The target was a SnoaL-like domain-containing protein. Its site combined an exposed β-strand edge and a neighbouring strand with an adjoining helical surface, offering backbone hydrogen bonds, small hydrophobic patches and several acidic side chains.

Target sequence: MDQDYHRILEVVTRFQLVFDQKNWDAFDELLADQLEVDYFQFRGEPLCVVSCHEYKGSRQQALSHLRLQHNLSNPLIRIEQDQAWLECNYQIYRFSENDYFHSFGRYYFTLAKQQDHWKITRICQHLTKNIGNPRIHFSEVGQY

The starting design was an 88-residue minibinder: MSPDRIALVKAVPYDDIEEALKNLEEVYRRAKKLEKEYGVEVEKEEKEGRIPRIVVKVPAKNREEAVKKAKELLDKVLRIIDEVKRSR

Structure prediction before any mutation:
């Protein structure tokens, strides 16, 4: 098994776990300094380019008050030298005290090897179905 | 202009809402000067429950151009933010 395959899978796995563990600063090891966030299919939003600092802060603000479970499944990984693509299904469960919001769909990650470390450079999200109350989030930016 | 030909740059200069409000106007004033040089639109984004931020709307012919311009503009906005922080 290619060491890069294992490392890429770990980066994306840890990316999901940051939400569940709320250890937001761990994003600094997983995300490039700048990243593309492509939610056009997911929510009709324009392509956005943000710093890791912006991505981290917006998710922390939107989600820190919720109980969170972020899963991924069925990963497919393609590697070409210092570039990689990972696509997978996601299953996201979010609970407030008296309500919930769950999202199901697919992620498409682009990664680049930077200084011998794989980092996420693009996150694209395609929606299959949301259920529940999106207003439990404190910000529209943090919704999946 | 279609969604595929516009990219957004979003930059937060501060870690909390109070500090953000303190610095936002100066960062905005300096960032506004980028509009003519780069053909972009610079706005403040202030929404309840969010840290205020600078948003740059970057029009382009296609996605690749939009990404390239957006990354360049993000770097410039981040430098402005750093300069404002050092001057305070």
């Amino acid at each position: 098994m290619d060491q890069d395959y294992h490392r890429i899978l770990e980066v994306v796995t840890r990316f999901q776990l940051v939400f569940d563990q709320k250890n937001w600063d761990a994003f600094d090891e997983l995300l490039a300094d700048q990243l593309e966030v492509d939610y056009f299919q997911f929510r009709g939003e324009p392509l956005c380019v943000v710093s890791c600092h912006e991505y981290k802060g917006s998710r922390q603000q939107a989600l820190s008050h919720l109980r969170l479970q972020h899963n991924l499944s069925n990963p497919l990984i393609r590697i070409e030298q210092d570039q990689a693509w990972l696509e997978c299904n996601y299953q996201i469960y979010r609970f407030s005290e008296n309500d919930y919001f769950h999202s199901f769909g697919r992620y498409y990650f682009t990664l680049a090897k930077q200084q011998d470390h794989w980092k996420i450079t693009r996150i694209c999200q395609h929606l299959t179905k949301n259920i529940g109350n999106p207003r439990i989030h404190f910000s529209e930016v943090g919704q999946y | 202009m279609s969604p595929d030909r516009i990219a957004l740059v979003k930059a937060v200069p501060y870690d909390d809402i109070e500090e953000a409000l303190k610095n936002l106007e100066e960062v905005y004033r300096r960032a506004k000067k980028l509009e003519k040089e780069y053909g972009v639109e610079v706005e403040k984004e202030e929404k309840e429950g969010r840290i205020p931020r600078i948003v740059v709307k970057v029009p382009a012919k296609n996605r690749e151009e939009a990404v390239k311009k957006a990354k360049e503009l993000l770097d410039k906005v981040l430098r402005i933010i750093d300069e404002v922080k050092r001057s305070r």

All structures and binding outcomes described here were computed, and none was measured experimentally.

In the starting model, the binder's first strand paired with the target's strand edge, the backbones of binder L8 and K10 hydrogen-bonding to the stretch from target L47 to V49. The binder's second helix lay across target Q34, E36 and V49, while its loops reached toward target H53, Q61 and E140. Each round applied mutations to the incumbent, the best design up to that point, and was judged against it.

Following R53K/R63K/L74V, predicted binding was sharply reduced. Binder R53, in the third strand, had formed a salt bridge with target E54. In the second helix, R63 had paired with target E36 and D38, and L74 had rested against target Q34, V49 and V50. The variant could not be placed reliably on the target. Lysine keeps arginine's charge but lacks its broad hydrogen-bonding group, and valine has less reach than leucine, so any of these conservative changes might have been responsible.

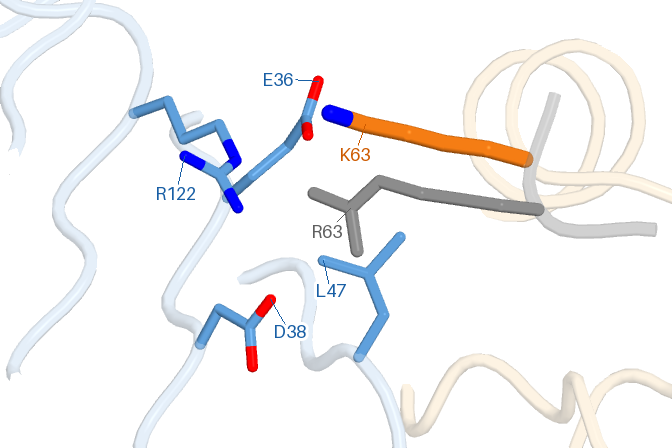
Binder mutation R63K beside target E36, D38, L47 and R122, with the old side chain in gray, the new one in orange and target residues in blue. These views use one predicted model apiece and draw its polar contacts as dashes; the discussion ignores those that don't recur across predictions.

The outcome of I51N was a large loss of predicted binding. Binder I51, in a loop, had only grazed target Q61, yet the asparagine variant had no dependable binding mode. So light a contact did not explain the loss, although isoleucine may have helped seat the loop.

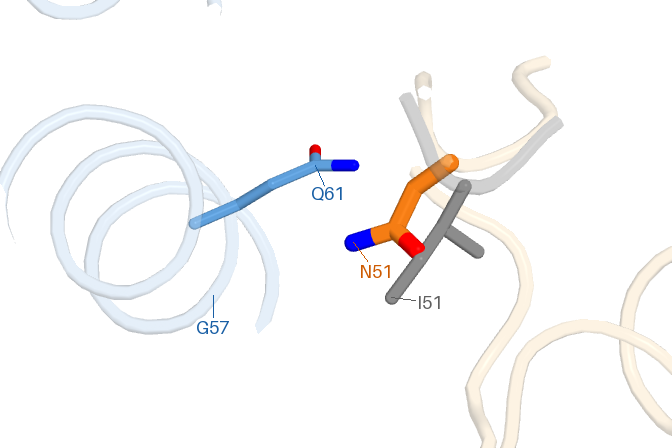
Binder mutation I51N, overlaid on the incumbent's pose, with target G57 and Q61.

The next round concerned A11Q, which badly hurt binding in the prediction. Binder A11, in the first strand, had made no persistent target contact, and with glutamine the binder's placement became uncertain. No lost interaction accounted for this; possibly the position had room only for a small residue.

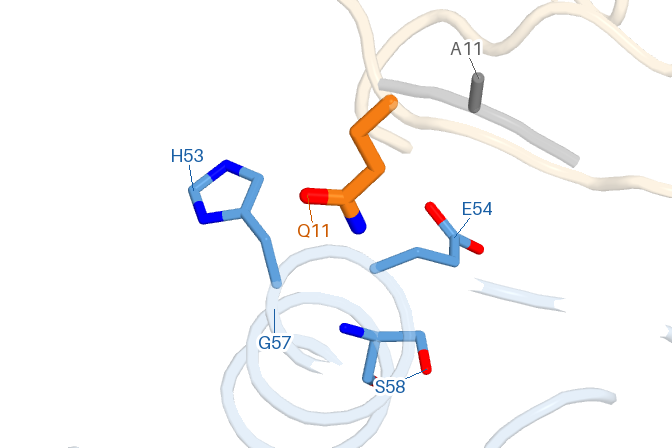
Binder mutation A11Q, overlaid on the incumbent's pose, with target H53, E54, G57 and S58.

When A11H/Y14H/R63K was introduced into the incumbent, modelled binding was greatly weakened, and no credible complex emerged. The set again enlarged binder A11, replaced a loop tyrosine that had brushed target H53, and exchanged the arginine facing target E36 and D38. Both enlargement at position 11 and R63K had appeared in earlier losses, but their shares could not be separated.

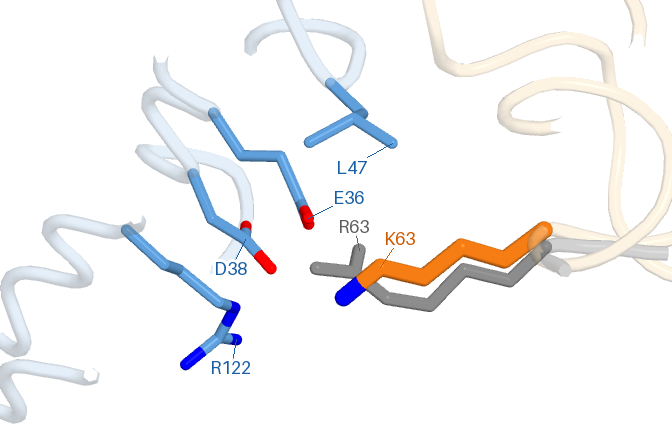
Binder mutation R63K, overlaid on the incumbent's pose, with target E36, D38, L47 and R122.

Consider A7K/D75E/L78M. Relative to the incumbent, predicted affinity was much lower. Binder A7, in the first strand, had lightly touched target L47. In the second helix, D75 had hydrogen-bonded to target Q34 and L78 had just reached target S51. Longer side chains may have crowded these margins, but without a trustworthy structure of the complex the cause remained open.

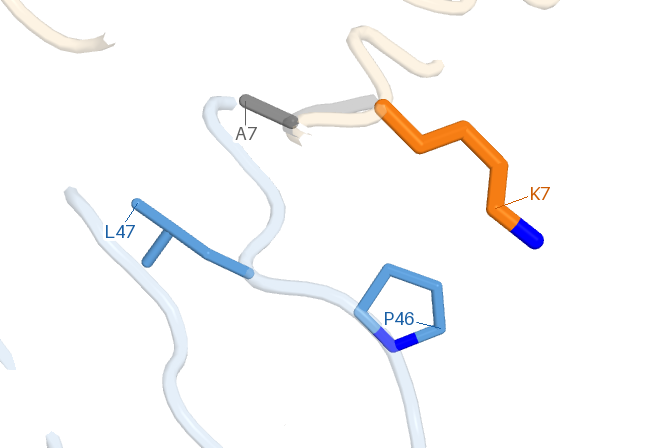
Binder mutation A7K, overlaid on the incumbent's pose, with target P46 and L47.

Following K47N, predicted binding was essentially unaltered. The binder's loop lysine had formed a salt bridge with target E140, whereas asparagine made no lasting contact. Exposed ion pairs often contribute little because water competes for both partners, which may have been the case here. The starting design remained the incumbent.

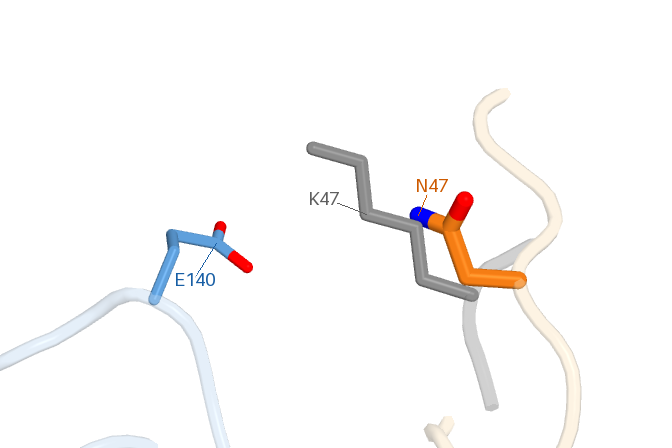
Binder mutation K47N with target E140.

The outcome of V9Y was a large loss of predicted binding. Binder V9 lay between the two residues that paired with the target's strand edge, and had itself only skimmed target V49. With tyrosine, no reliable complex formed. The bulky ring may have disturbed the strand pairing or the binder's own packing.

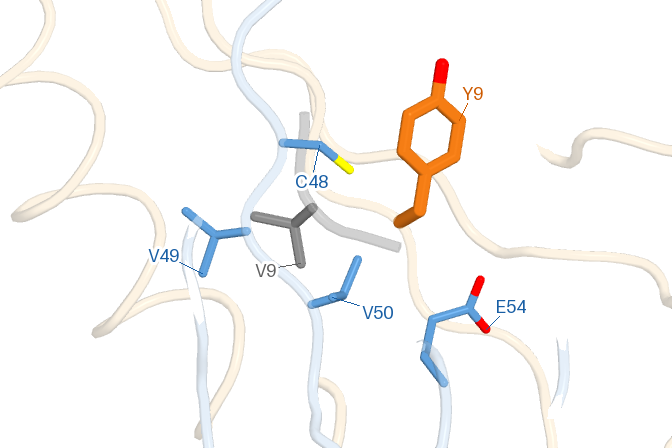
Binder mutation V9Y, overlaid on the incumbent's pose, with target C48, V49, V50 and E54.

Next came R50Y, which helped predicted binding. Binder R50, in a loop, had lain against target Q61 and S139 and paired with target E140. Tyrosine instead hydrogen-bonded to target H137 and packed against target F138. Its aromatic ring and hydroxyl apparently suited that pair well enough to outweigh the old contacts, as well as a salt bridge lost between binder R63 and target E36. R50Y was carried forward.

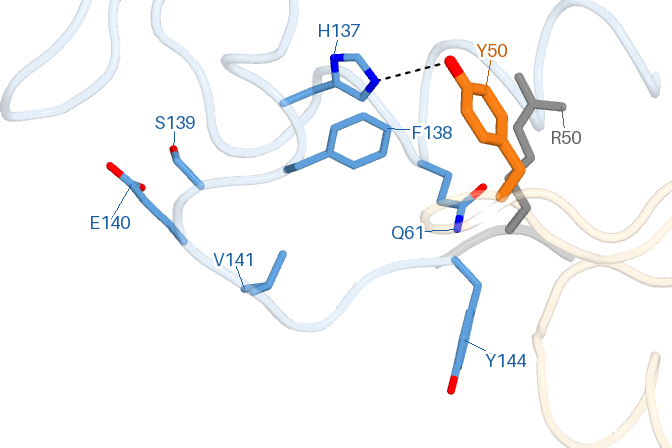
Binder mutation R50Y with target Q61, H137, F138, S139 and E140.

When V12F/Y14G/D75S was introduced into the incumbent, modelled binding improved. At loop position 12, phenylalanine kept valine's packing and backbone hydrogen bond with target E54 and also covered target H53. Binder G14 made a backbone hydrogen bond to that histidine, where tyrosine had held no stable contact, perhaps because glycine freed the loop to bend. S75 preserved the hydrogen bond to target Q34. Elsewhere, binder I51 settled against target G57 and S58, and binder L78 against target S51. No single mutation could be credited, and all three were retained.

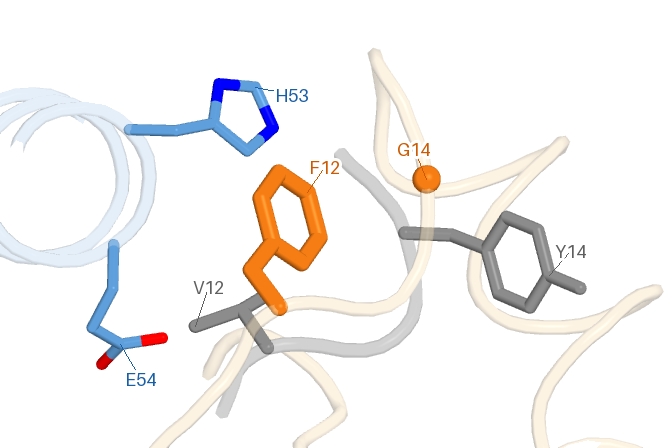
Binder mutations V12F/Y14G with target H53 and E54.

Consider D15G/I51T/K71L. Against the new incumbent, predicted affinity fell steeply. Binder loop position 15 remained only marginally in touch with target H53. Threonine gave up the packing of I51 on target G57, S58 and Q61, merely brushing the last. In the second helix, leucine rested on target Q34 and V49 but lacked K71's backbone hydrogen bond to target Q34 and salt bridge to target E36. Either the lost packing or the lost polar contacts could have mattered.

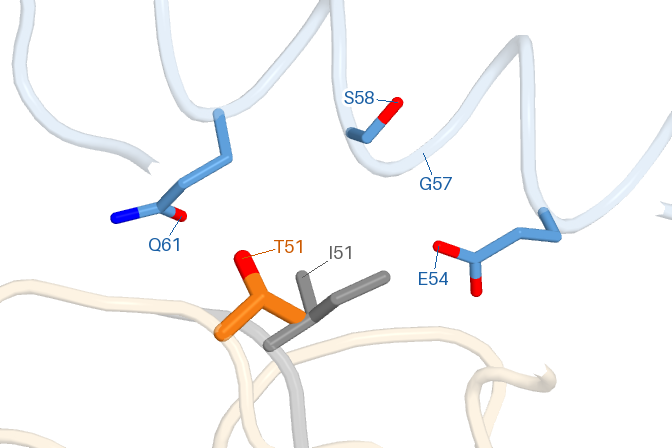
Binder mutation I51T with target E54, G57, S58 and Q61.

Following I6Y/L8F/K71G, predicted binding was greatly reduced. In the binder's first strand, Y6 lay more fully on target P46 than isoleucine had, while F8 kept the strand pairing but lost leucine's contact with target C48. G71 retained the backbone hydrogen bond to target Q34 but could not pair with target E36. Binder F12 also lost its backbone bond to target E54. New packing by binder K10 and L74 apparently did not compensate, and the blame could not be apportioned.

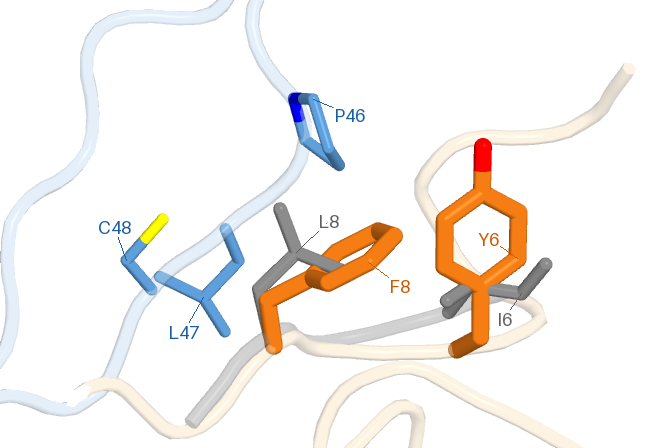
Binder mutations I6Y/L8F with target P46, L47 and C48.

The outcome of L8Q/L24I/I51V was a loss of predicted binding. Binder Q8 preserved both the strand pairing and the contacts with target P46 and C48, and position 24, in the first helix, made no regular target contact in either form. Valine, one carbon smaller than I51, no longer packed on target G57, S58 and Q61, suggesting that size mattered there as well as hydrophobicity, although that mutation was not isolated. Binder K71 also lost its backbone bond to target Q34, and binder L78 its contact with target S51.

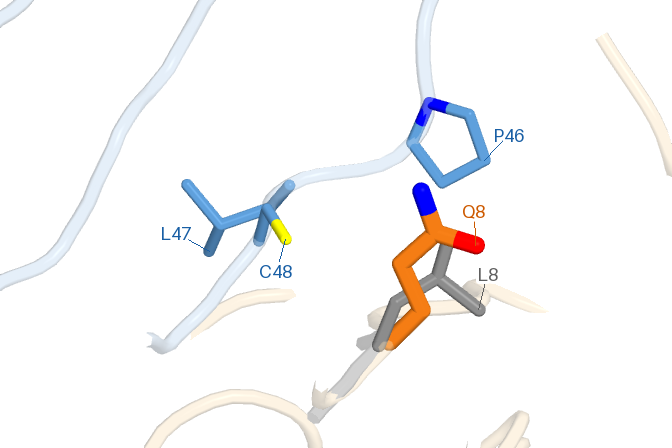
Binder mutation L8Q with target P46, L47 and C48.

The next round concerned K10F, which severely hurt modelled binding. Binder K10 had lain along target C48 and E54 while its backbone paired with target V49. With phenylalanine, the binder found no convincing position. A flexible, positive side chain probably suited this spot beside a glutamate better than a rigid ring did.

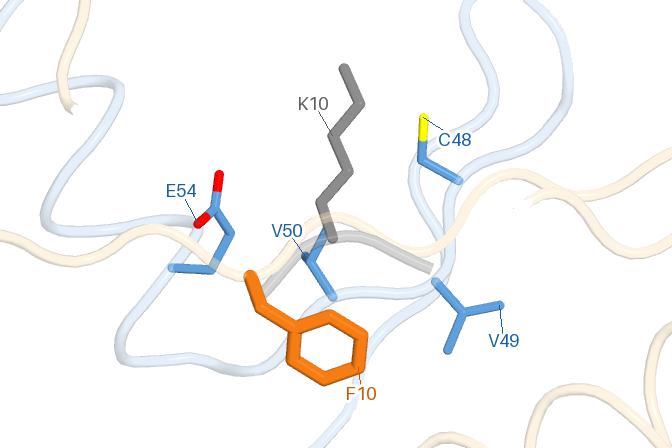
Binder mutation K10F, overlaid on the incumbent's pose, with target C48, V49, V50 and E54.

When R5Y was introduced into the incumbent, predicted binding improved greatly. Binder R5, in the first strand, had made no sustained target contact, whereas tyrosine packed against target L47, plausibly extending the hydrophobic cover of the strand edge. Binder K10, F12 and I17 gained contacts with target V50, G57 and Q61, respectively. The gain came despite the loss of the backbone bond from binder F12 to target E54 and the salt bridge from binder R63 to target D38. This variant became the incumbent.

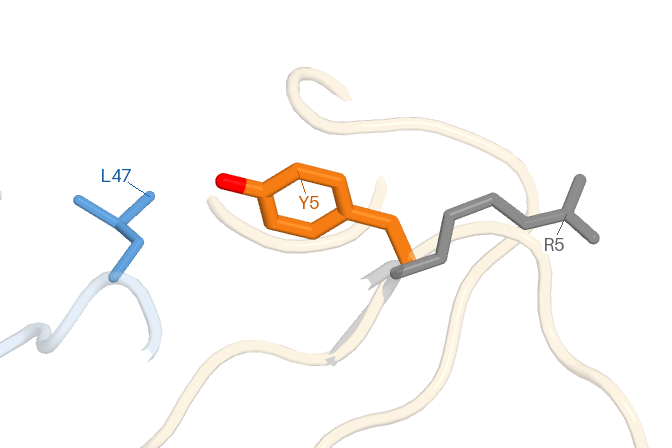
Binder mutation R5Y with target L47.

Consider L74H. Relative to the incumbent, computed affinity was far lower. Binder L74 had nestled among target Q34, V49, V50 and S51. Histidine still touched the last three and formed hydrogen bonds to target Q34 and the S51 backbone, but the contacts just gained by binder K10, F12 and I17 disappeared. The new bonds may not have repaid the cost of burying a polar ring.

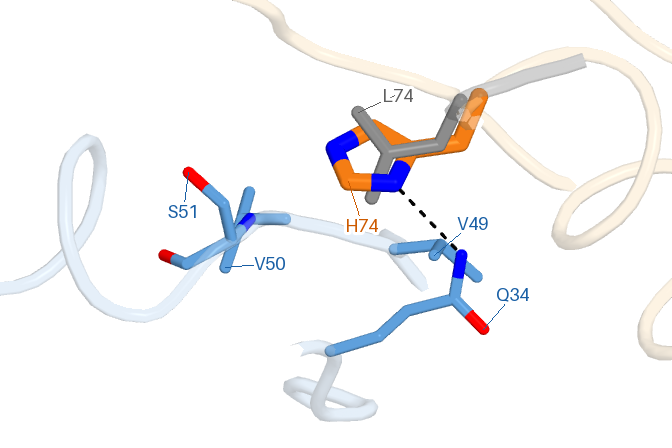
Binder mutation L74H with target Q34, V49, V50 and S51.

Following L74R, predicted binding was again sharply reduced, and the complex could no longer be modelled with confidence. A long, charged side chain was presumably ill suited to the patch around target V49 and V50 that leucine had covered.

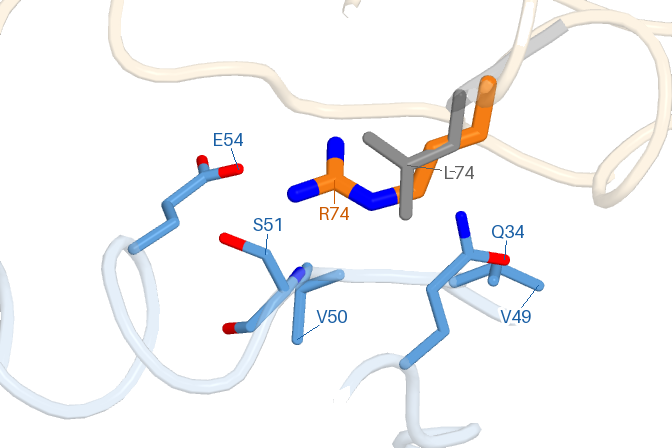
Binder mutation L74R with target Q34, V49, V50, S51 and E54.

The best design overall carried R5Y/V12F/Y14G/R50Y/D75S. Its interface was modelled with confidence, and its predicted binding was far better than that of the starting design.

Final sequence: MSPDYIALVKAFPGDDIEEALKNLEEVYRRAKKLEKEYGVEVEKEEKEGYIPRIVVKVPAKNREEAVKKAKELLSKVLRIIDEVKRSR

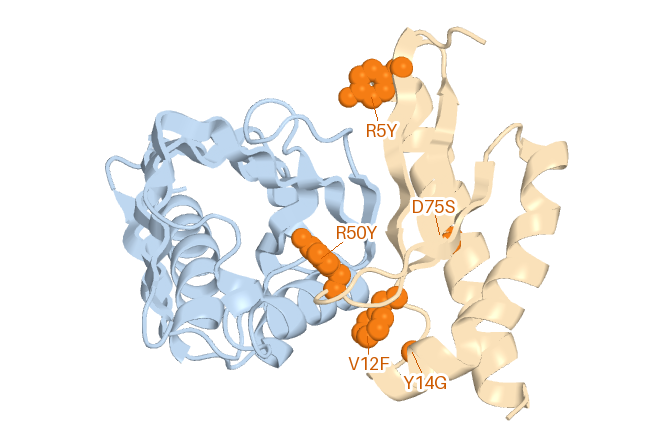
The final complex, with the target in pale blue, the binder in pale orange and side chains that differ from the start as orange spheres.

The predictions favored a binder that paired with the target's strand edge through L8 and K10 and surrounded that pairing with well-fitted packing. Tyrosine was preferred to arginine at position 5, against target L47, and at position 50, beside target H137 and F138. Isoleucine at 51 suited the helical surface around target G57, and leucine at 74 suited target V49 and V50. F12 and G14, near target H53, were favored as a set with S75, near target Q34. Binder R53, R63 and K71 were best retained, although they were replaced only alongside other mutations, whereas the salt bridge from binder K47 appeared dispensable. The predictions disfavored aromatic rings at positions 9 and 10, enlargement of A11, and smaller, polar or charged substitutes for the hydrophobic residues at 51 and 74.